Interviewer: The binder covers a stretch of strand and two flanking helices on a clostridial Stage 0 sporulation protein A homolog. Here are the two chains.

Target: MKDPVILVAEDSKYMRTVIGMTIKGMGYNSLFFAADGFETIEKAILLKPDIITLDITIPKINGLDVIPEILEVSPSSIIIMVTAMHNQDIIKQAIKSGASDFIHKPFQKETLENVIRSHVQKISV

Starting nanobody, numbered sequentially along its chain: EVQLQESGGGLVQAGGSLRLSCAASGSTFSIEEYGWYRQAPGKQREVVAVINDNGETKYVDSVKGRFTISRDNAKNTVYLQMNSLKPEDTAVYYCNVNVFSPLLIQEWGKGTLVTVSS

Backbone model:
């Protein structure tokens, strides 16, 4: 039974709640949290997460700058950006830096579930 | 609102042991994750160990085999057993929680000083 290590990197308590409850509702138990970009990198080192949900506007180190730092220490992590930004240049930059997917805010719970489930299936190489 | 209080810090000789405790009080409904962090003088705060609600633990490499994190859910308390202490372990140690109350909030303790003399 696959139980991926998931790090939720989000400074908004509301959004952490939505994402965290959704992941727990999917039956995943290896769940951890970070509230700023610096903590996100430290927990990437500590946890080597299979999946990271990452807010672009996370404080201290913004999410676009965090992506290459994460992949330096945890190159196998699947990074799913969660953002209210619709700027195509930002999206393109995130993908070029190594993000695997995007979820636009606001989102339905089912959208987040489907994206996470899709990437968990890929982990079974 | 959840408040955290660390205890168990102090001065210890290299090779010695300490046990840190951190008790959570207030309107605590479901603690998802405890963490121990440390900050040495003039350094950035760093994560030391975490334990989630499933009891899964992770440690930074520099403390593996020497430190053990554990939790007592009945007391809403997290512990850090620190063995084989080294001078480089000298820091202020902070506990941290991620807790549903009812939103997922993060709270930090005030810190407890650990000094390891050579």
């Amino acid at each position: 039974m696959k139980d991926p290590v998931i790090l939720v990197a989000e400074d908004s308590k509301y959004m952490r709640t939505v994402i965290g409850m959704t992941i727990k509702g999917m039956g995943y138990n290896s769940l951890f949290f970070a509230a700023d970009g610096f903590e996100t990198i430290e927990k990437a080192i500590l946890l080597k997460p299979d999946i990271i949900t990452l807010d672009i506007t996370i404080p201290k180190i913004n999410g676009l700058d965090v992506i290459p730092e994460i992949l330096e220490v945890s190159p196998s992590s699947i990074i799913i950006m969660v953002t209210a930004m619709h700027n195509q240049d930002i999206i393109k930059q995130a993908i070029k830096s190594g993000a695997s997917d995007f979820i636009h805010k606001p989102f339905q719970k089912e959208t987040l579930e489907n994206v996470i489930r899709s990437h968990v299936q890929k982990i079974s190489v | 609102e959840v408040q955290l209080q660390e205890s168990g810090g102090g001065l210890v000789q290299a090779g010695g042991s300490l046990r840190l405790s951190c008790a959570a009080s207030g309107s605590t409904f479901s603690i998802e994750e405890y963490g121990w962090y440390r900050q040495a003088p003039g350094k950035q705060r760093e994560v030391v160990a975490v334990i989630n609600d499933n009891g899964e633990t992770k440690y930074v490499d520099s403390v593996k085999g020497r430190f053990t994190i554990s939790r007592d859910n009945a007391k809403n308390t997290v512990y850090l057993q620190m063995n084989s202490l080294k001078p480089e372990d000298t820091a202020v140690y902070y506990c941290n929680v991620n807790v549903f109350s009812p939103l997922l909030i993060q709270e930090w303790g005030k810190g407890t000083l650990v000094t390891v003399s050579s």

What is that surface like?

Designer: The target's strand presents F32 and F33. One helix carries K13, R16, T17, M21 and K24, and the other E39, E42, K43, L46 and L47. All structures and binding changes here are computed, and none is confirmed by measurement. Each round edits the template, meaning the best design so far.

Interviewer: The first edit is V50T in the binder's CDR2, where valine rests against the target's F32 and L46. Is predicted binding lower or higher afterward?

Designer: Much lower. Threonine is about the same size and reaches both residues, but it trades a methyl for a hydroxyl. Burying that polar group on a greasy patch is probably costly.

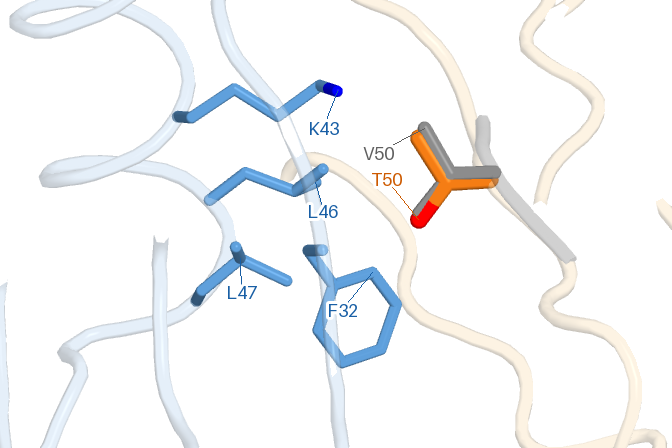
V50T near the target's F32, K43, L46 and L47, with the old side chain gray, the new one orange and target residues blue. Dashes in these pictures mark polar contacts in a single prediction; the discussion ignores those that don't recur across predictions.

Interviewer: Next come E33A and N52M together. Both old residues touch the target's F32. E33, in CDR1, also forms a salt bridge with K43 and a hydrogen bond to the F33 backbone, while N52, in CDR2, bonds to the N29 backbone. I'm curious whether the target is predicted to be held more firmly.

Designer: No, far less firmly, and no reliable binding arrangement emerges. Neither new side chain can reproduce those polar bonds, a plausible cause, though the blame can't be divided between them.

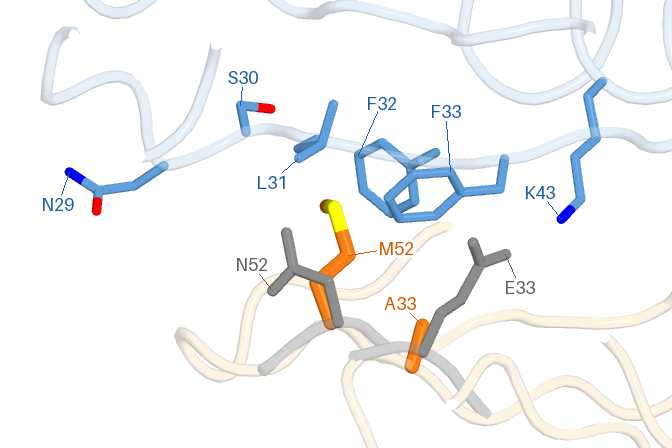
E33A and N52M laid onto the template's pose, near the target's N29, F32, F33 and K43.

Interviewer: The binder's E56, in CDR2, hydrogen-bonds to the target's S30 and lies against F32. Is E56S a predicted gain in affinity?

Designer: No, it reduces predicted affinity. Serine makes no lasting contact with the target, and is probably too small to cover F32.

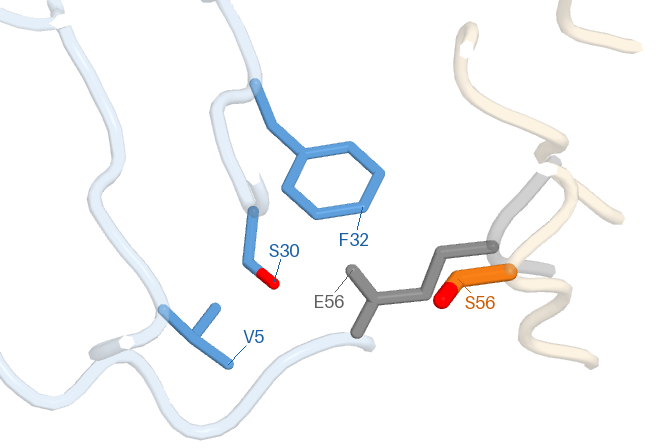
E56S near the target's V5, S30 and F32.

Interviewer: Does K58D weaken the modelled interaction? This CDR2 lysine lies along the target's L46 and L47.

Designer: Yes, severely, and the variant has no dependable pose. Lysine's long hydrocarbon stem can cover leucines while its charge stays in water. Aspartate would likely lose that cover and bring a charge close to them.

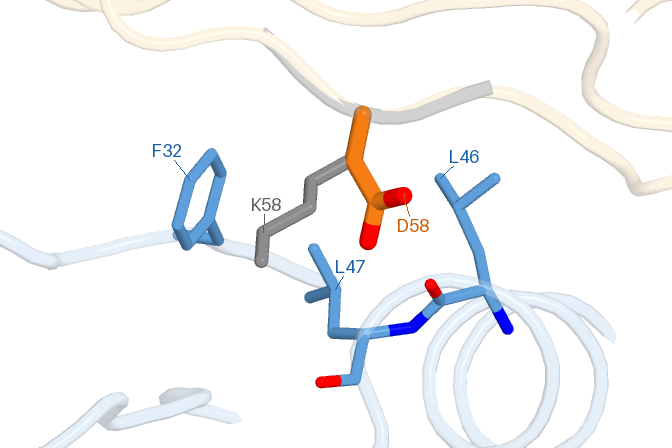
K58D laid onto the template's pose, near the target's F32, L46 and L47.

Interviewer: Now V50Y with Q106H. V50 sits on the target's F32 and L46, and Q106, in CDR3, hydrogen-bonds to E39. Does the pair weaken or strengthen the predicted association?

Designer: It weakens it greatly, leaving the placement uncertain. Tyrosine may be too bulky for the valine's space, but the histidine could contribute too.

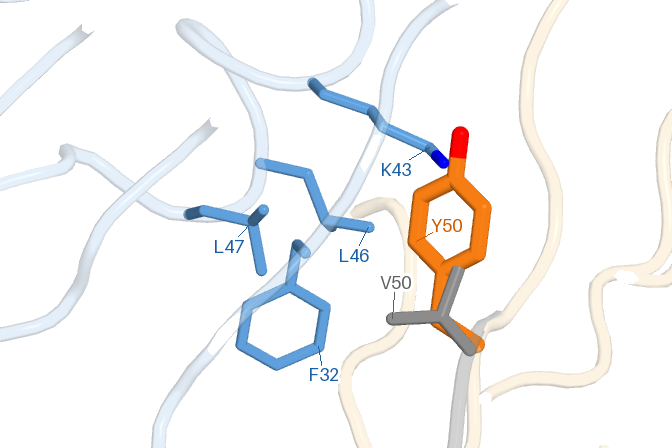
V50Y, from the V50Y and Q106H variant, near the target's F32, K43, L46 and L47.

Interviewer: The binder's I105, in CDR3, only grazes the target's K13 and R16. Is I105R predicted to bind more tightly or more loosely than the template?

Designer: Neither, it roughly matches. Arginine leans on K13 but also brings two positive charges together. The effects may cancel, or this position may matter little.

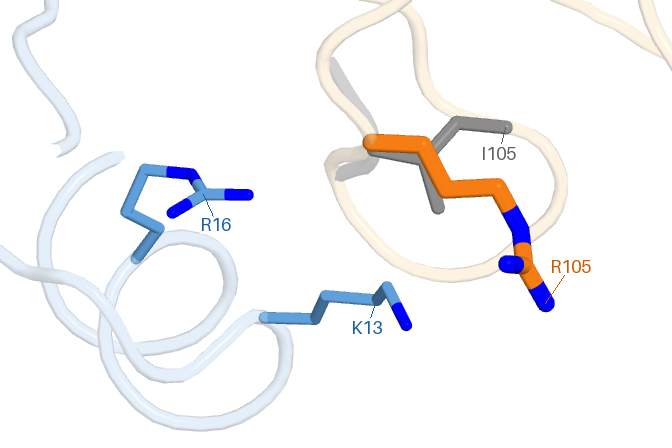
I105R near the target's K13 and R16.

Interviewer: V50Y returns, again replacing the valine on the target's F32 and L46, now with Y59K. That CDR2 tyrosine just brushes L46. Is predicted binding lower or higher?

Designer: Far lower, again without a trustworthy pose. V50Y is never tested alone, but it is common to both losses, which suggests crowding at position 50.

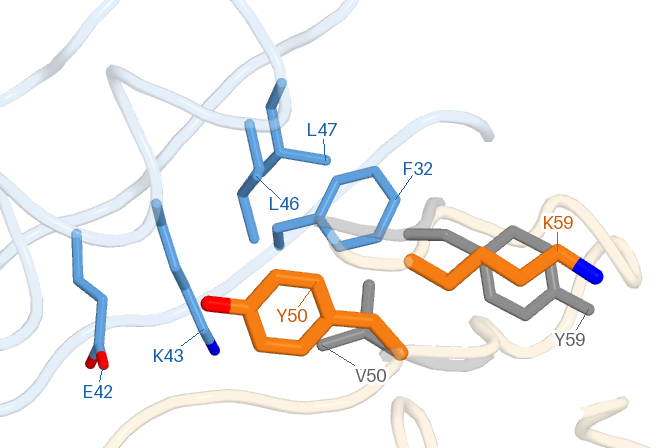
V50Y and Y59K near the target's F32, E42, K43, L46 and L47.

Interviewer: What about N52R, replacing the asparagine that touches the target's F32 and bonds to the N29 backbone? Is the modelled hold firmer?

Designer: No, less firm. Arginine keeps that bond and adds one to the L31 backbone, but its charge lands near the target's K24. The binder's E33 also loses its contact with F32 and its bond to F33. Repulsion and that disturbance probably outweigh the additions.

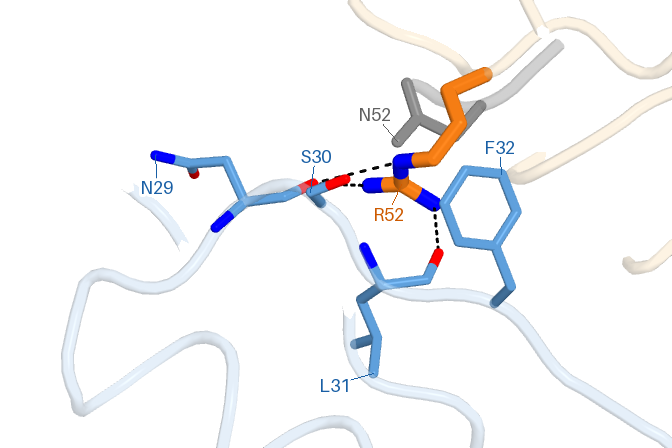
N52R near the target's N29, S30, L31 and F32.

Interviewer: Next are D53N and L104I. D53, in CDR2, forms a salt bridge with the target's K24. L104, in CDR3, touches R16, T17 and F33, and its backbone bonds to the first two. Is this a predicted gain in affinity?

Designer: Yes, predicted affinity improves, and both edits enter the template. N53 gives up the salt bridge and hardly reaches K24, while I104 keeps the leucine's partners. Isoleucine may fit more snugly, but the contacts don't explain the gain, and neither edit is isolated.

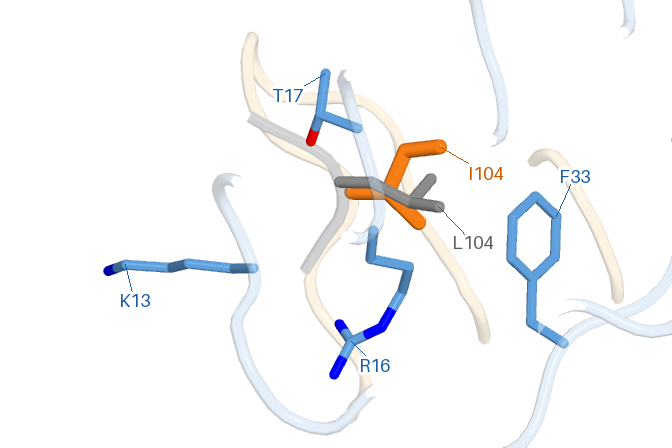
L104I, from the D53N and L104I variant, near the target's K13, R16, T17 and F33.

Interviewer: Back to the binder's E56, which bonds to the target's S30 and touches both it and F32. Does E56V weaken the predicted interaction?

Designer: No, it tightens, so V56 is carried forward. Valine loses the hydrogen bond but still lies against both residues. Elsewhere, the binder's framework R45 gains a salt bridge to the target's E42, and its V47 and V50 reach K43. Taken with the serine result, this suggests position 56 needs nonpolar bulk more than a polar bond.

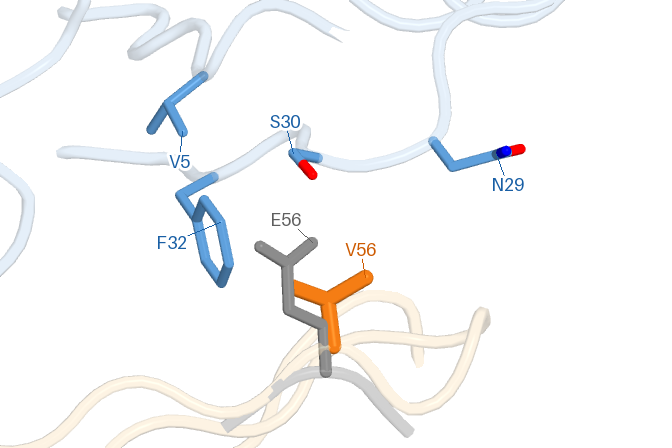
E56V near the target's V5, N29, S30 and F32.

Interviewer: The binder's N98, in CDR3, touches only the target's F33. Does N98F weaken or strengthen the computed association?

Designer: It strengthens it, and F98 joins the template. The ring spreads across the target's R16, F33, A34 and A35, probably filling space that asparagine left open. The gain comes even though the binder's framework Y37 loses its hydrogen bond to E39.

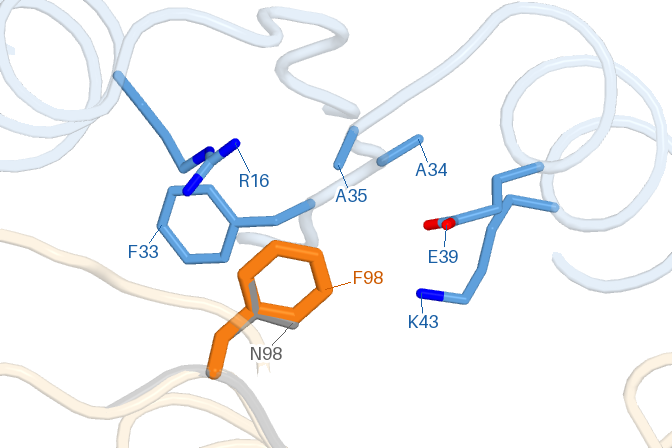
N98F near the target's R16, F33, A34, A35, E39 and K43.

Interviewer: Now N53T and L103I. N53 skims the target's K24, and L103, in CDR3, rests on K13 and T17. Is the variant a tighter or looser binder in the predictions?

Designer: Neither, so the template stays. T53 remains just as marginal, and I103 keeps K13 but loses T17. Both positions seem fairly forgiving.

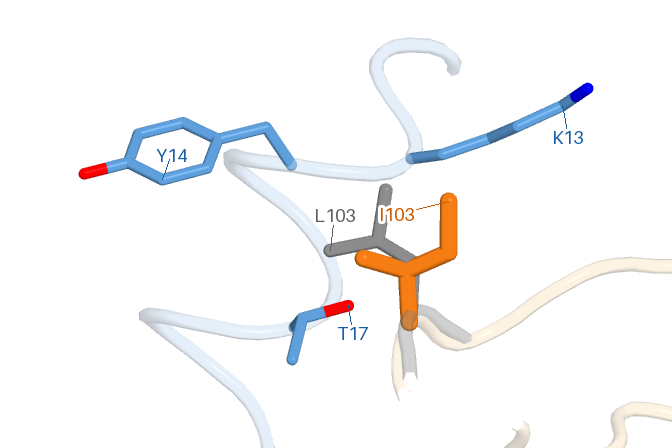
L103I, from the N53T and L103I variant, near the target's K13, Y14 and T17.

Interviewer: E33Y replaces the glutamate that touches the target's F32, bonds to the F33 backbone and pairs with K43. Is predicted binding lower or higher?

Designer: Much lower. Tyrosine still touches F32 and hydrogen-bonds to K43, but the salt bridge and backbone bond are gone, and nearby CDR2 contacts slip. The carboxylate appears to be an anchor, which also fits the earlier loss involving alanine here.

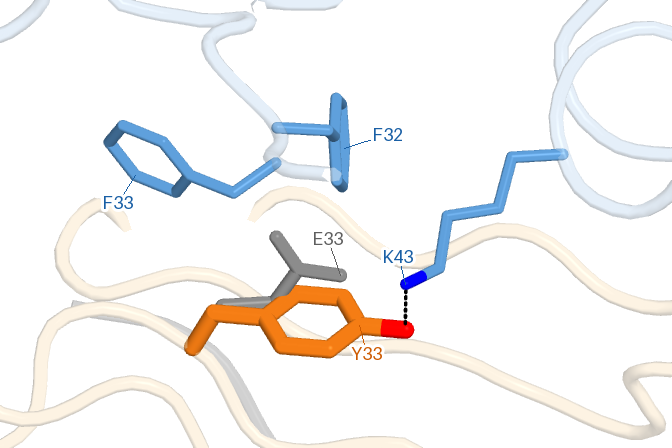
E33Y near the target's F32, F33 and K43.

Interviewer: Consider F98Y with L103Q. F98 covers the target's R16, F33, A34 and A35, and L103 touches K13 and T17. Is the target predicted to be bound more firmly?

Designer: No, about as firmly, and neither edit is kept. Y98 preserves the ring's contacts and adds hydrogen bonds to E39 and the A35 backbone, while Q103 loses T17. The new bonds may only repay the cost of taking the hydroxyl out of water.

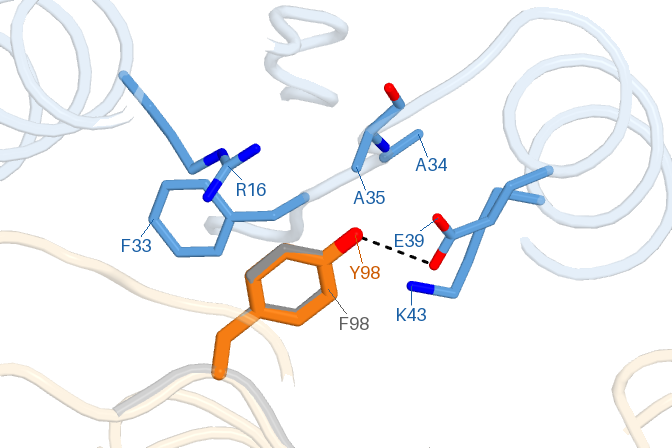
F98Y, from the F98Y and L103Q variant, near the target's R16, F33, A34, A35, E39 and K43.

Interviewer: The same ring edit, F98Y, now comes with N53D, at the asparagine that skirts the target's K24. Does predicted affinity gain?

Designer: No, it is essentially unchanged. The salt bridge to K24 returns and tyrosine makes the same two bonds, yet the template stands. That hints that L104I drove the earlier paired gain, though it doesn't prove it.

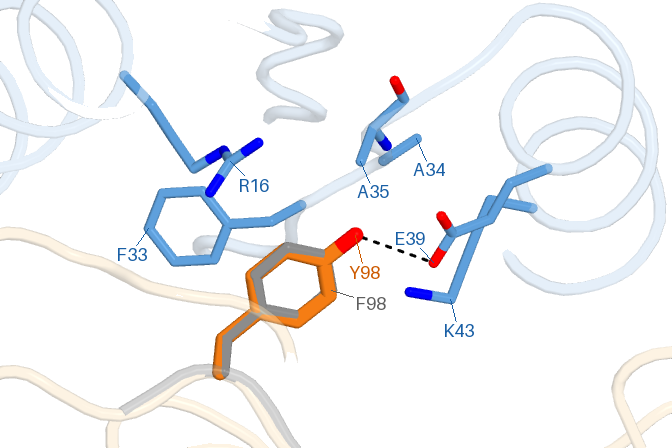
F98Y, from the N53D and F98Y variant, near the target's R16, F33, A34, A35, E39 and K43.

Interviewer: The binder's F100, in CDR3, lies against the target's M21. Does F100N weaken the modelled interaction?

Designer: No, it is essentially unaffected, and F100 stays. Asparagine scarcely reaches M21, so that contact probably contributes little.

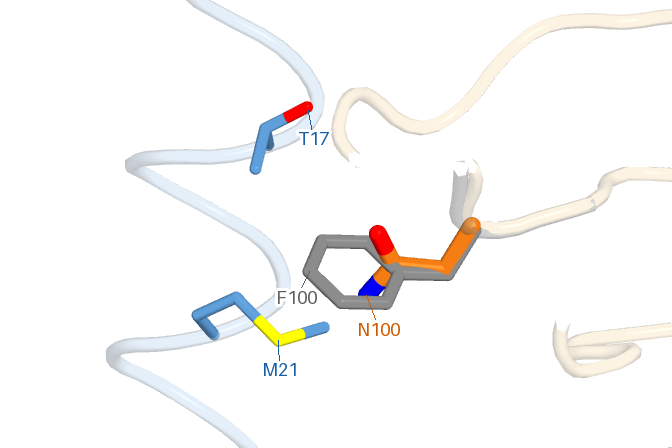
F100N near the target's T17 and M21.

Interviewer: Which design comes out best overall?

Designer: The one carrying D53N, L104I, E56V and N98F. It is predicted to bind far better than the start, with a confidently modelled interface.

Final design: EVQLQESGGGLVQAGGSLRLSCAASGSTFSIEEYGWYRQAPGKQREVVAVINNNGVTKYVDSVKGRFTISRDNAKNTVYLQMNSLKPEDTAVYYCNVFVFSPLIIQEWGKGTLVTVSS

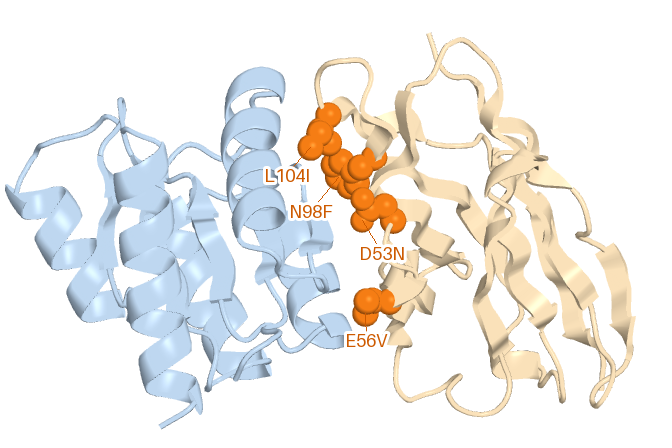
The final complex, with the target pale blue, the binder pale orange and the side chains that differ from the start as orange spheres.

Interviewer: So what does this target want from a binder?

Designer: The predictions favor well-fitted nonpolar cover around its F32, F33 and L46. On the binder, that means valines at 50 and 56, lysine's long stem at 58, an aromatic ring at 98 and probably isoleucine at 104. They also favor two polar anchors: E33, gripping the target's K43 and F33 backbone, and N52, bonding to the backbone around N29.

Binder positions 53, 100, 103 and 105 tolerate the changes tried, and extra polar bonds from 53 and 98 bring no predicted benefit. The predictions argue against a hydroxyl or, probably, a large ring at 50, serine at 56, aspartate at 58, arginine at 52 near the target's K24, and giving up the glutamate at 33.